Interviewer: The target is a DUF7674 family protein from Pseudomonas, and the binder is an antibody Fv, with heavy (HC) and light (LC) chains each numbered sequentially.

Target: MSHSSMPRLESIPAFYEFVRSAFPDIATKANRKYFDEWGDPLPQFEYSWFHSLANALNVQMNRGVAPGNHLPLFTLISDALGDCSAEVRNCIDVSFVENLFWQVPADKAEGYWQQLPDPLKQLYLQFHRRAPA

Starting binder: VH: EVQLVQSGAEVKKPGSSVKVSCKASGGNFRRSRISWVRQAPGQGLEWMGVIYLINGLTNYAQKFQGRVTITADESTSTAYMELSSLRSEDTAVYYCARFETDDGDVDGQIYWGQGTLVTVSS VL: NFMLTQPHSVSESPGKTVTISCTRSSGSIVEYGVQWYQQRPGSAPTTVIYDDDVRPSGVPDRFSGSIDSSSNSASLTISGLKTEDEADYYCQSTDYDLKVSVFGGGTKLTVL

Structure prediction before any mutation:
């Protein structure tokens, strides 16, 4: 993916399209999670899709996929926090980060946690009050 | 534990309708989807349709579009499949299958009912 | 409208390994996870593989699933065959555009 500059993300649909085009393999897995639960895109489905993205990543962690394979995705999401709308910030916080590490054993979460960008760690700790251990 | 118990066998005349029930227990019924699958004697599995319980969305195989209706009653944790305008070719064992999802469950599971024999004969 | 093609039958001796293929005719097999079901004579199906390669609780680790995107196919592999593995096996995949599922035609496994 291009390393030039990240656009300021004003809307959740724009954020969704940027992530989907940059990371098509994990986005396909997120689509599977979304359709497993909902069956069809609802209006404004992109917000809930980031919950599905977190769940797809949780499956990757449970399957032992190395943290480095997904670090570029976490970095992109963390960079978006630095310059985005309030609605995109809320989506990252509540739809994505809040649901990370769900049902992931501590030994499989540890490597991901250690490499997780600090802005995302802070959102996680703000809600969960402890590391995923 | 998740269990699915279906209604009993039925004998139907051509042109009539049948409604098979599938009572679920265990898990979170609202966050499941329930598929209906049939198997004619000596034949393979044939997918008929699905209902997503979170929103009531249904999708049906083209072959059954217009003849099948899948519904659910959350208060009794029961799904239903109704097939109308029955023909002898509809003689089959009808199964429900439940995919269990719970808040984006990491490891999904699909559970099957015991099957309901529907015989269509004149 | 796609088809899933499986061999009609396979056979192998106890203790050996078989692989049952499932080839999708159109659309990508990786778009939705592939399931595998076992059906013993006179019984309802049971799930042996979910989401390409996930074993449900209680399924022995000698059952494994895999995807080959280049041939647009899925495979069920059963190692250490036991006579109790004799059954029909079905794969399932989904059409994301039509939101409908399709079963393969089924494979009869005989353990000689």
């Amino acid at each position: 993916m291009s390393h030039s500059s990240m656009p300021r993300l004003e809307s959740i649909p724009a954020f969704y399209e940027f992530v989907r085009s940059a990371f098509p393999d994990i986005a396909t897995k997120a689509n599977r999670k979304y359709f497993d639960e909902w069956g069809d895109p609802l209006p404004q489905f992109e917000y809930s899709w980031f919950h599905s993205l977190a769940n797809a990543l949780n499956v990757q962690m449970n399957r032992g996929v190395a943290p480095g394979n997904h670090l570029p995705l976490f970095t992109l999401i963390s960079d978006a926090l630095g310059d985005c709308s309030a609605e995109v910030r809320n989506c990252i916080d509540v739809s994505f980060v809040e649901n990370l590490f769900w049902q992931v054993p501590a030994d499989k979460a540890e490597g991901y946690w250690q490499q997780l960008p600090d802005p995302l760690k802070q959102l996680y700790l703000q809600f969960h009050r402890r590391a995923p251990a | 534990e998740v269990q699915l118990v279906q209604s009993g066998a039925e004998v139907k005349k051509p042109g009539s309708s049948v409604k098979v029930s599938c009572k679920a227990s265990g898990g979170n019924f609202r966050r499941s989807r329930i598929s209906w699958v049939r198997q004619a004697p000596g034949q393979g599995l044939e997918w008929m349709g699905v209902i997503y319980l979170i929103n009531g969305l249904t999708n049906y195989a083209q072959k059954f579009q217009g003849r099948v209706t899948i519904t659910a009653d959350e208060s009794t944790s029961t799904a239903y499949m109704e097939l109308s305008s029955l023909r002898s070719e509809d003689t089959a064992v009808y199964y429900c299958a439940r995919f269990e999802t719970d808040d984006g469950d990491v490891d999904g599971q699909i559970y099957w009912g015991q099957g309901t024999l529907v015989t269509v004969s004149s | 409208n796609f088809m899933l093609t499986q061999p009609h039958s396979v056979s192998e001796s106890p203790g050996k390994t078989v692989t049952i293929s499932c080839t999708r005719s159109s659309g990508s097999i990786v778009e939705y996870g592939v399931q595998w079901y076992q059906q013993r004579p006179g019984s309802a199906p049971t799930t042996v593989i979910y989401d390409d390669d996930v074993r449900p609780s209680g399924v022995p680790d000698r059952f494994s699933g895999s995807i080959d995107s280049s041939s647009n196919s899925a495979s069920l592999t059963i190692s250490g065959l036991k006579t109790e593995d004799e059954a029909d096996y079905y794969c399932q995949s989904t059409d994301y555009d039509l939101k409908v599922s399709v079963f393969g035609g089924g494979t009869k496994l005989t353990v000689l």

Where is the site?

Designer: It is a mostly helical surface, including target Arg32 through Asp40 and Asn55 through Arg63. All structures and binding effects here are computed, and would need experiments to confirm them.

Interviewer: Quick sanity check on HC T101P with LC K99R: gain, loss, or wash?

Designer: A predicted wash, so the parent sequence stays. LC Arg99 keeps lysine's salt bridge to target Asp40, though not its packing, suggesting either positive side chain serves. HC Pro101 gives up only a glancing contact with target Asp36.

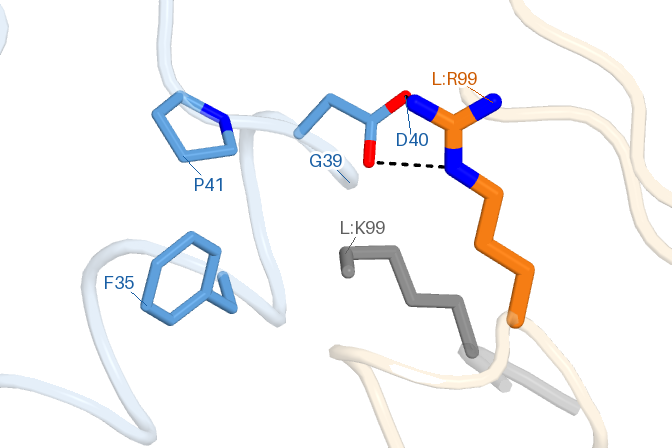
LC K99R near target Gly39 and Asp40, with the old side chain gray, the new one orange and target residues blue. Here and below, any dashes link polar atoms that lie close in one sampled model; the text counts only contacts that most of the models share.

Interviewer: Verdict on HC Y52N?

Designer: Strongly detrimental in the prediction, and dropped. HC Tyr52 lies against target Glu37, Trp38 and Gly39, a surface asparagine is probably too small to cover. This candidate has no reliable bound structure.

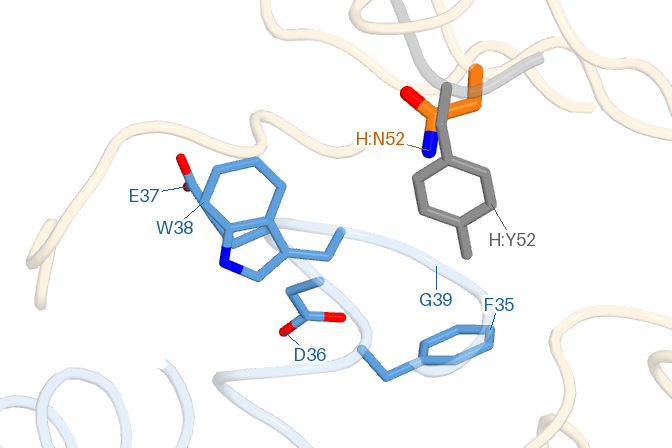
HC Y52N beside target Glu37, Trp38 and Gly39.

Interviewer: Weaker or stronger: the binder with LC E31I and D52E?

Designer: Neither, as modelled, so we keep the parent. LC Glu52 retains the salt bridge to target Arg32 and adds one to Lys29, while LC Ile31 hydrogen-bonds to Arg32 through its backbone. LC Asp51 loses its bridge to target Arg63, perhaps offsetting that.

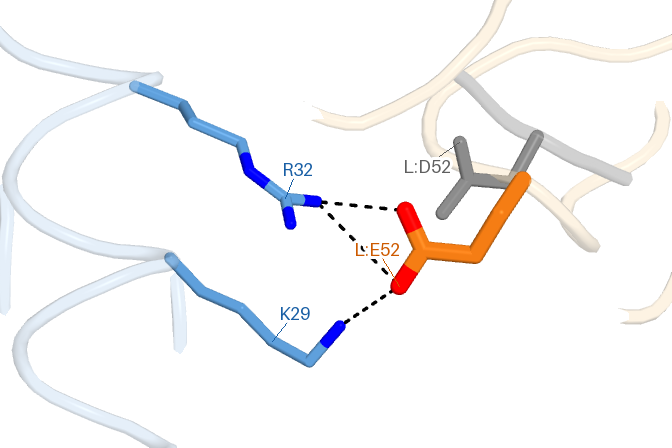
LC D52E with target Lys29 and Arg32.

Interviewer: Rank HC N55R plus LC D51P against the parent sequence: which binds more strongly?

Designer: The parent, by a wide predicted margin. There, HC Asn55 hydrogen-bonds to target Trp38's backbone, and LC Asp51 pairs with target Arg32 and Arg63. Proline removes that charge and may distort the loop, but the candidate cannot be placed reliably, and neither change is isolated.

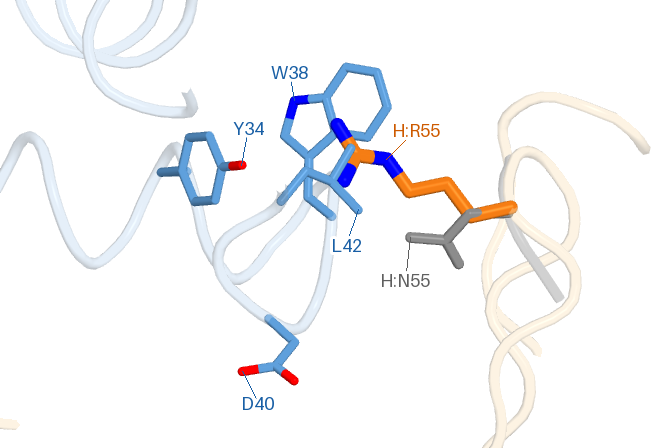
HC N55R overlaid on the parent's pose, near target Trp38 and Asp40.

Interviewer: Is HC Y52A with HC D105E likely to harm binding?

Designer: Yes, severe harm is predicted, so both are dropped. Alanine removes the ring lying against target Trp38, whereas HC Asp105 bonds to target Lys33 through backbone atoms that glutamate shares. I suspect the ring, though there is no dependable pose to check.

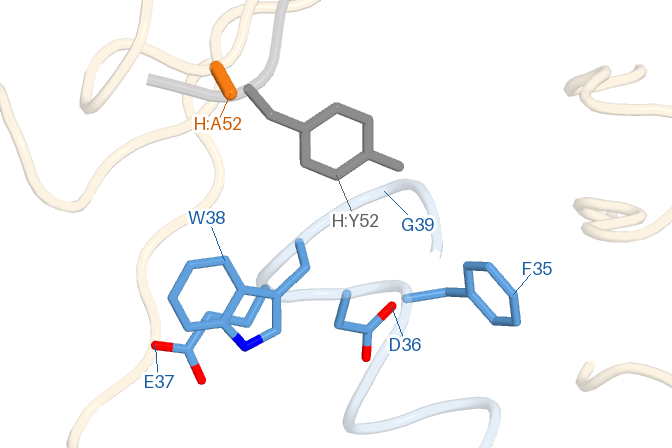
HC Y52A overlaid on the parent's pose, beside target Glu37, Trp38 and Gly39.

Interviewer: HC T101N with LC V54A: gain, loss, or wash?

Designer: A predicted gain, and this becomes the parent sequence. HC 101 shifts from grazing target Asp36 to grazing Lys33, and LC 54 still only brushes target Arg63. HC Tyr52 gains packing against Asp36, but the changed residues' own contacts don't explain the improvement.

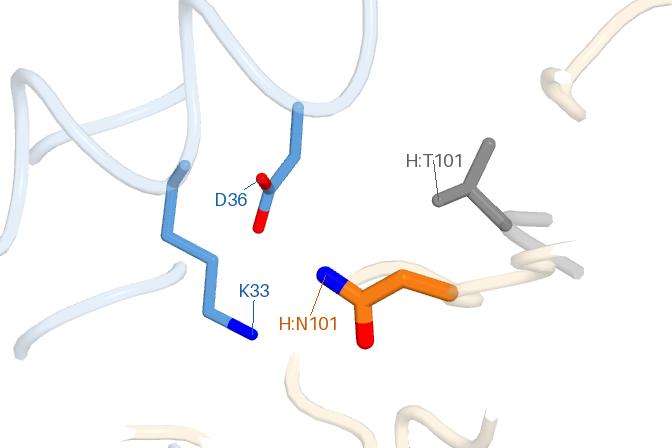
HC T101N near target Lys33 and Asp36.

Interviewer: Verdict on HC N101P and V106G?

Designer: Neutral as computed, and not kept. Proline loses a faint contact with target Lys33, and glycine loses valine's packing against target Asn62. A new salt bridge from HC Asp102 to Lys33 may help compensate.

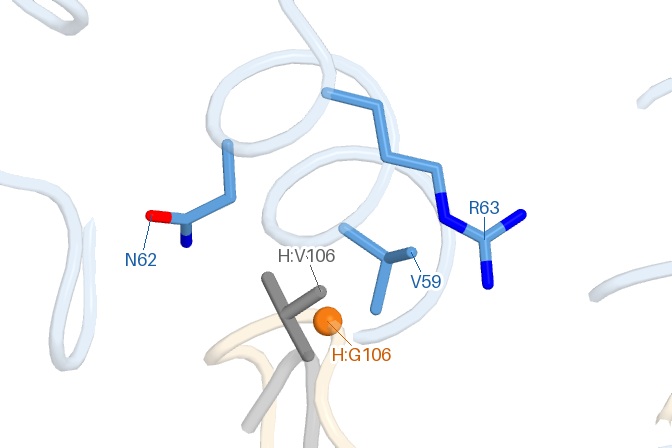
HC V106G near target Val59, Asn62 and Arg63.

Interviewer: Weaker or stronger with HC G104Q and LC Y96D?

Designer: Much weaker by prediction, with no trustworthy pose, so the parent stays. LC Tyr96 rests against target Phe35 and hydrogen-bonds to Asp36, which an aspartate could repel. Glutamine might also crowd target Asn55, Trp102 and Gln103, which HC Gly104 just skims. Either could be responsible.

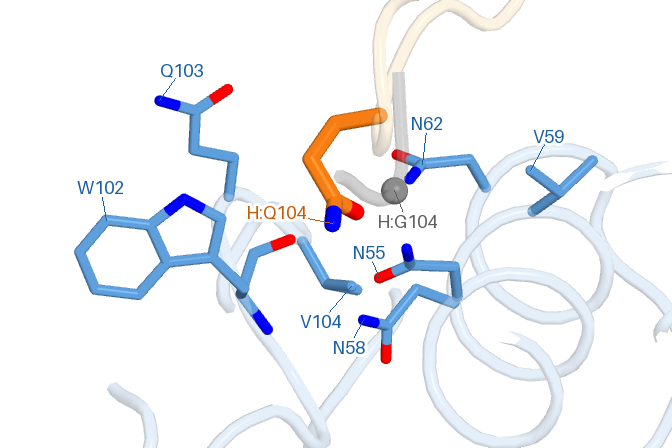
HC G104Q near target Asn55, Trp102 and Gln103.

Interviewer: Which binds more strongly, HC Y52K with LC E31K, or the parent?

Designer: The parent is expected to, by far. Its HC Tyr52 covers target Asp36, Trp38 and Gly39, and flexible lysine probably replaces a flat ring poorly. LC Glu31 bonds through its backbone to target Arg32, where a positive charge may be unwelcome. The candidate's placement is too uncertain to say more.

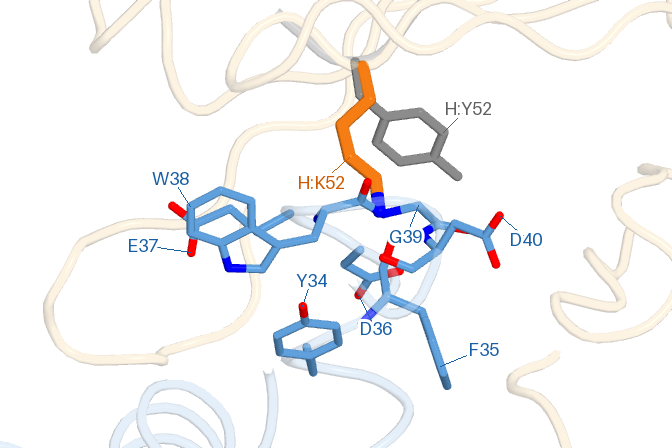
HC Y52K overlaid on the parent's pose, beside target Asp36, Trp38 and Gly39.

Interviewer: Are HC R33N and F99K likely to be harmful?

Designer: No, a large benefit is predicted, making this the parent sequence. The salt bridge to target Asp36 passes from HC Arg33 to HC Lys99, which also packs there as phenylalanine did. HC Asn33 keeps the hydrogen bond to Asp36's backbone. Together they may position the positive charge better, although LC Asp51 loses its salt bridges.

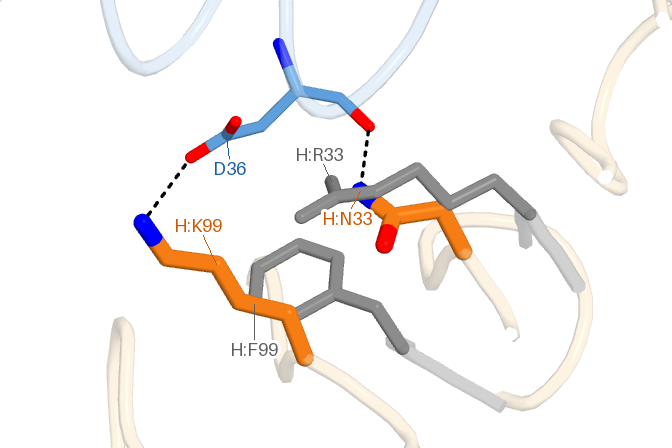
HC R33N and F99K around target Asp36.

Interviewer: Quick check on HC L57Y with LC K99N: gain, loss, or wash?

Designer: A computed wash, so neither carries forward. Tyrosine covers target Gly39 and Asp40 as leucine does. LC Asn99 trades the Asp40 salt bridge for packing and a hydrogen bond to Gly39's backbone, apparently an even exchange.

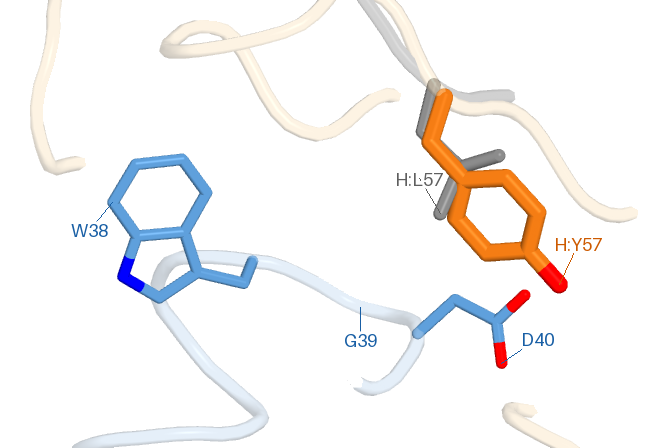
HC L57Y beside target Trp38, Gly39 and Asp40.

Interviewer: Verdict on HC D107E?

Designer: Predicted to be detrimental, and dropped. HC Asp107 forms a salt bridge with target Lys33 and sits against Val59, while glutamate holds no lasting contact. The charge is identical, so side-chain length seems to matter.

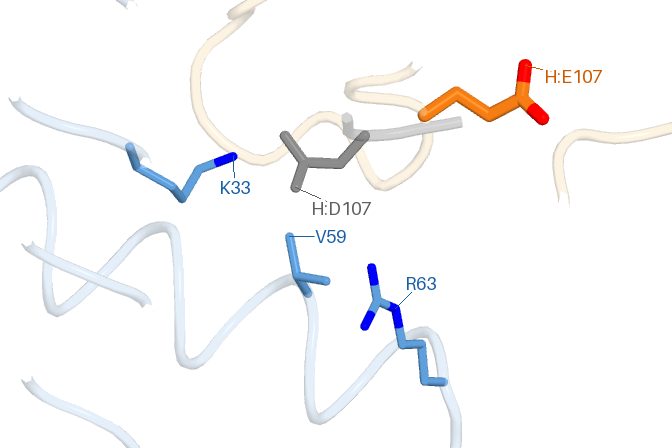
HC D107E near target Lys33, Val59 and Arg63.

Interviewer: Weaker or stronger with LC D51T?

Designer: Far weaker as modelled, so aspartate stays. In this parent it only grazes target Arg32, and threonine grazes Arg32 and Arg63, so direct contacts explain little. Negative charge near those arginines may still matter, and HC Asp103 also loses its hold on target Asn58.

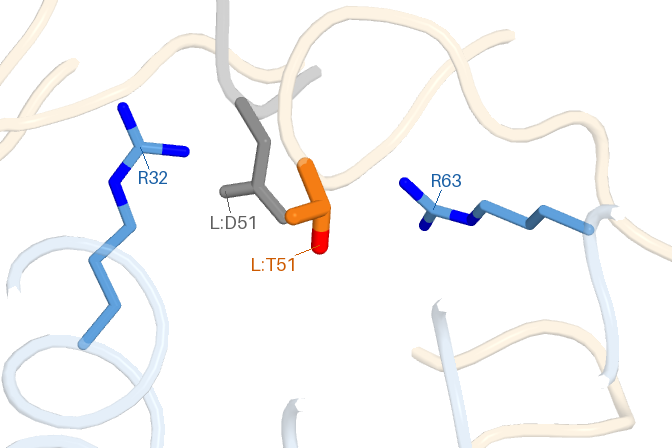
LC D51T near target Arg32 and Arg63.

Interviewer: How does LC T94H rank against the parent sequence?

Designer: The candidate is predicted to bind more strongly and becomes the parent. Neither residue makes a lasting target contact. Nearby LC Tyr96 gains packing against target Arg32 and loses its hydrogen bond to Asp36, so the effect may come indirectly from loop shape.

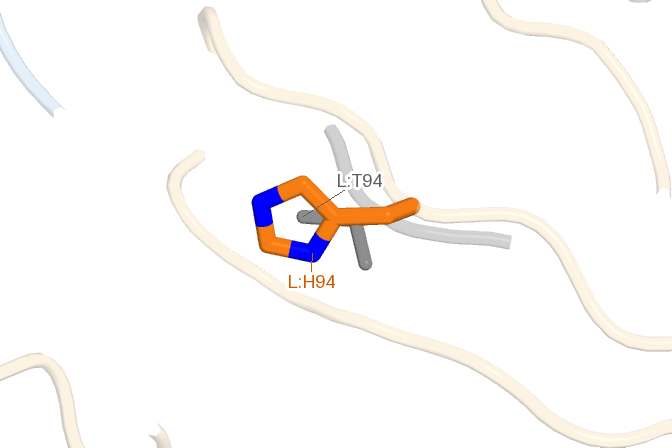
LC T94H, with no target residue close enough to draw.

Interviewer: Are HC N33T and N101P likely to harm binding?

Designer: Yes, harm is predicted, and both are dropped. Threonine keeps the bond to target Asp36's backbone, but proline loses the hydrogen bonds HC Asn101 now makes to target Lys33. Earlier parents lack those bonds, which may explain why proline is tolerated there, though it is never tested alone.

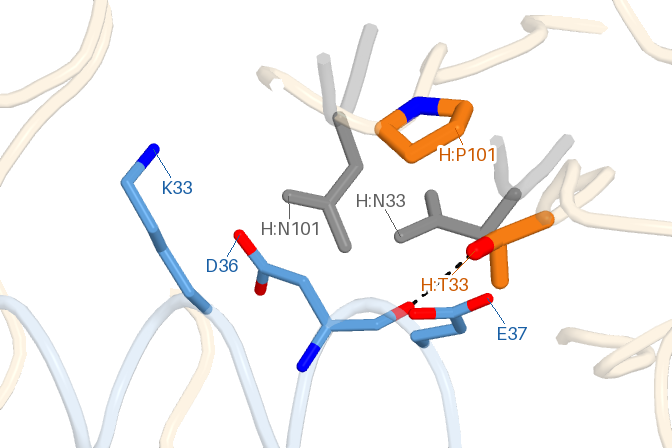
HC N33T and N101P near target Lys33, Asp36 and Glu37.

Interviewer: HC N55R with LC Y96L: gain, loss, or wash?

Designer: A predicted loss, so the parent stays. Arginine keeps the bond to target Trp38's backbone and adds contacts with Asp40 and Leu42. Leucine still meets target Phe35 but loses tyrosine's packing against Asn31 and Arg32. That may be the cost, but arginine cannot be cleared.

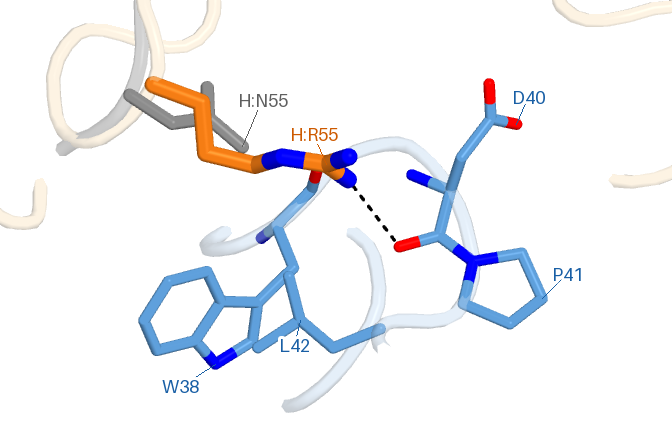
HC N55R beside target Trp38, Asp40 and Leu42.

Interviewer: Verdict on HC D102R with LC E31N?

Designer: Detrimental as computed, and not kept. HC 102 loses its backbone hydrogen bond to target Lys33, and LC 31 loses its own to target Arg32. Removing acids near these basic residues plausibly hurts, although the neutral candidate containing E31I suggests that LC Glu31 can be replaced.

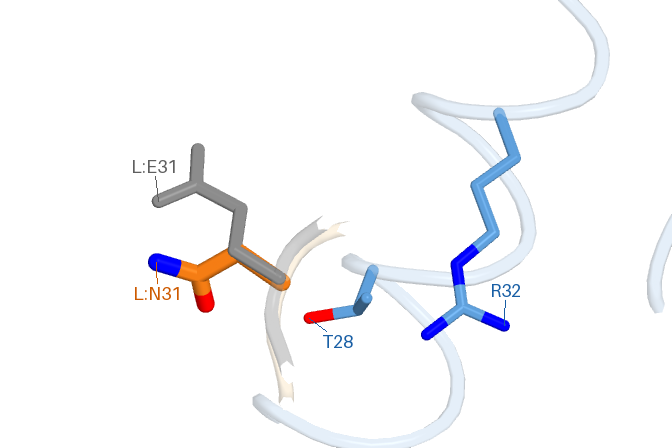
LC E31N near target Thr28 and Arg32.

Interviewer: Which design comes out best overall?

Designer: The one carrying HC R33N, F99K and T101N with LC V54A and T94H. It is predicted to bind far better than the start, with a confidently modelled interface.

Final binder: VH: EVQLVQSGAEVKKPGSSVKVSCKASGGNFRRSNISWVRQAPGQGLEWMGVIYLINGLTNYAQKFQGRVTITADESTSTAYMELSSLRSEDTAVYYCARKENDDGDVDGQIYWGQGTLVTVSS VL: NFMLTQPHSVSESPGKTVTISCTRSSGSIVEYGVQWYQQRPGSAPTTVIYDDDARPSGVPDRFSGSIDSSSNSASLTISGLKTEDEADYYCQSHDYDLKVSVFGGGTKLTVL

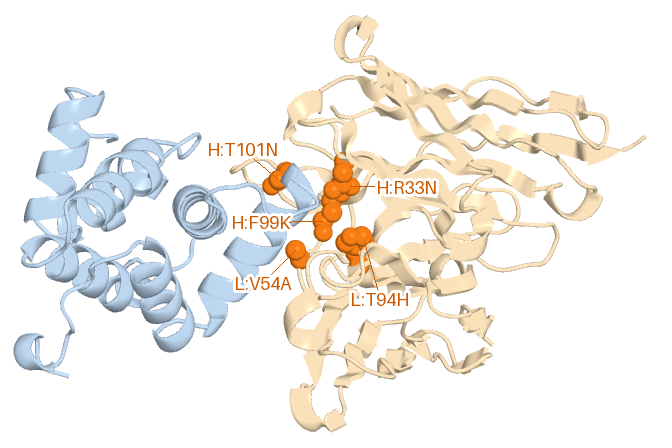
The whole final complex, with the target pale blue, the binder pale orange and side chains that differ from the start as orange spheres.

Interviewer: What does this target want from a binder?

Designer: Around target Asp36, the predictions favor lysine at HC 99 paired with asparagine at HC 33, plus tyrosine at HC 52 lying across Trp38 and Gly39. Target Lys33 suits hydrogen bonds from HC Asn101 and salt bridges from HC Asp103 and Asp107. Target Arg32 and Arg63 suit acids at LC 51 and 52, while LC Tyr96 covers target Asn31, Arg32 and Phe35, perhaps helped by LC His94.

HC 57 and LC 99 appear more tolerant. The predictions argue against removing the HC 52 ring, lengthening HC Asp107 or neutralizing LC Asp51. Less certainly, because the evidence comes from paired changes, they also disfavor replacing LC Tyr96 or adding positive charge beside target Arg32 and Lys33.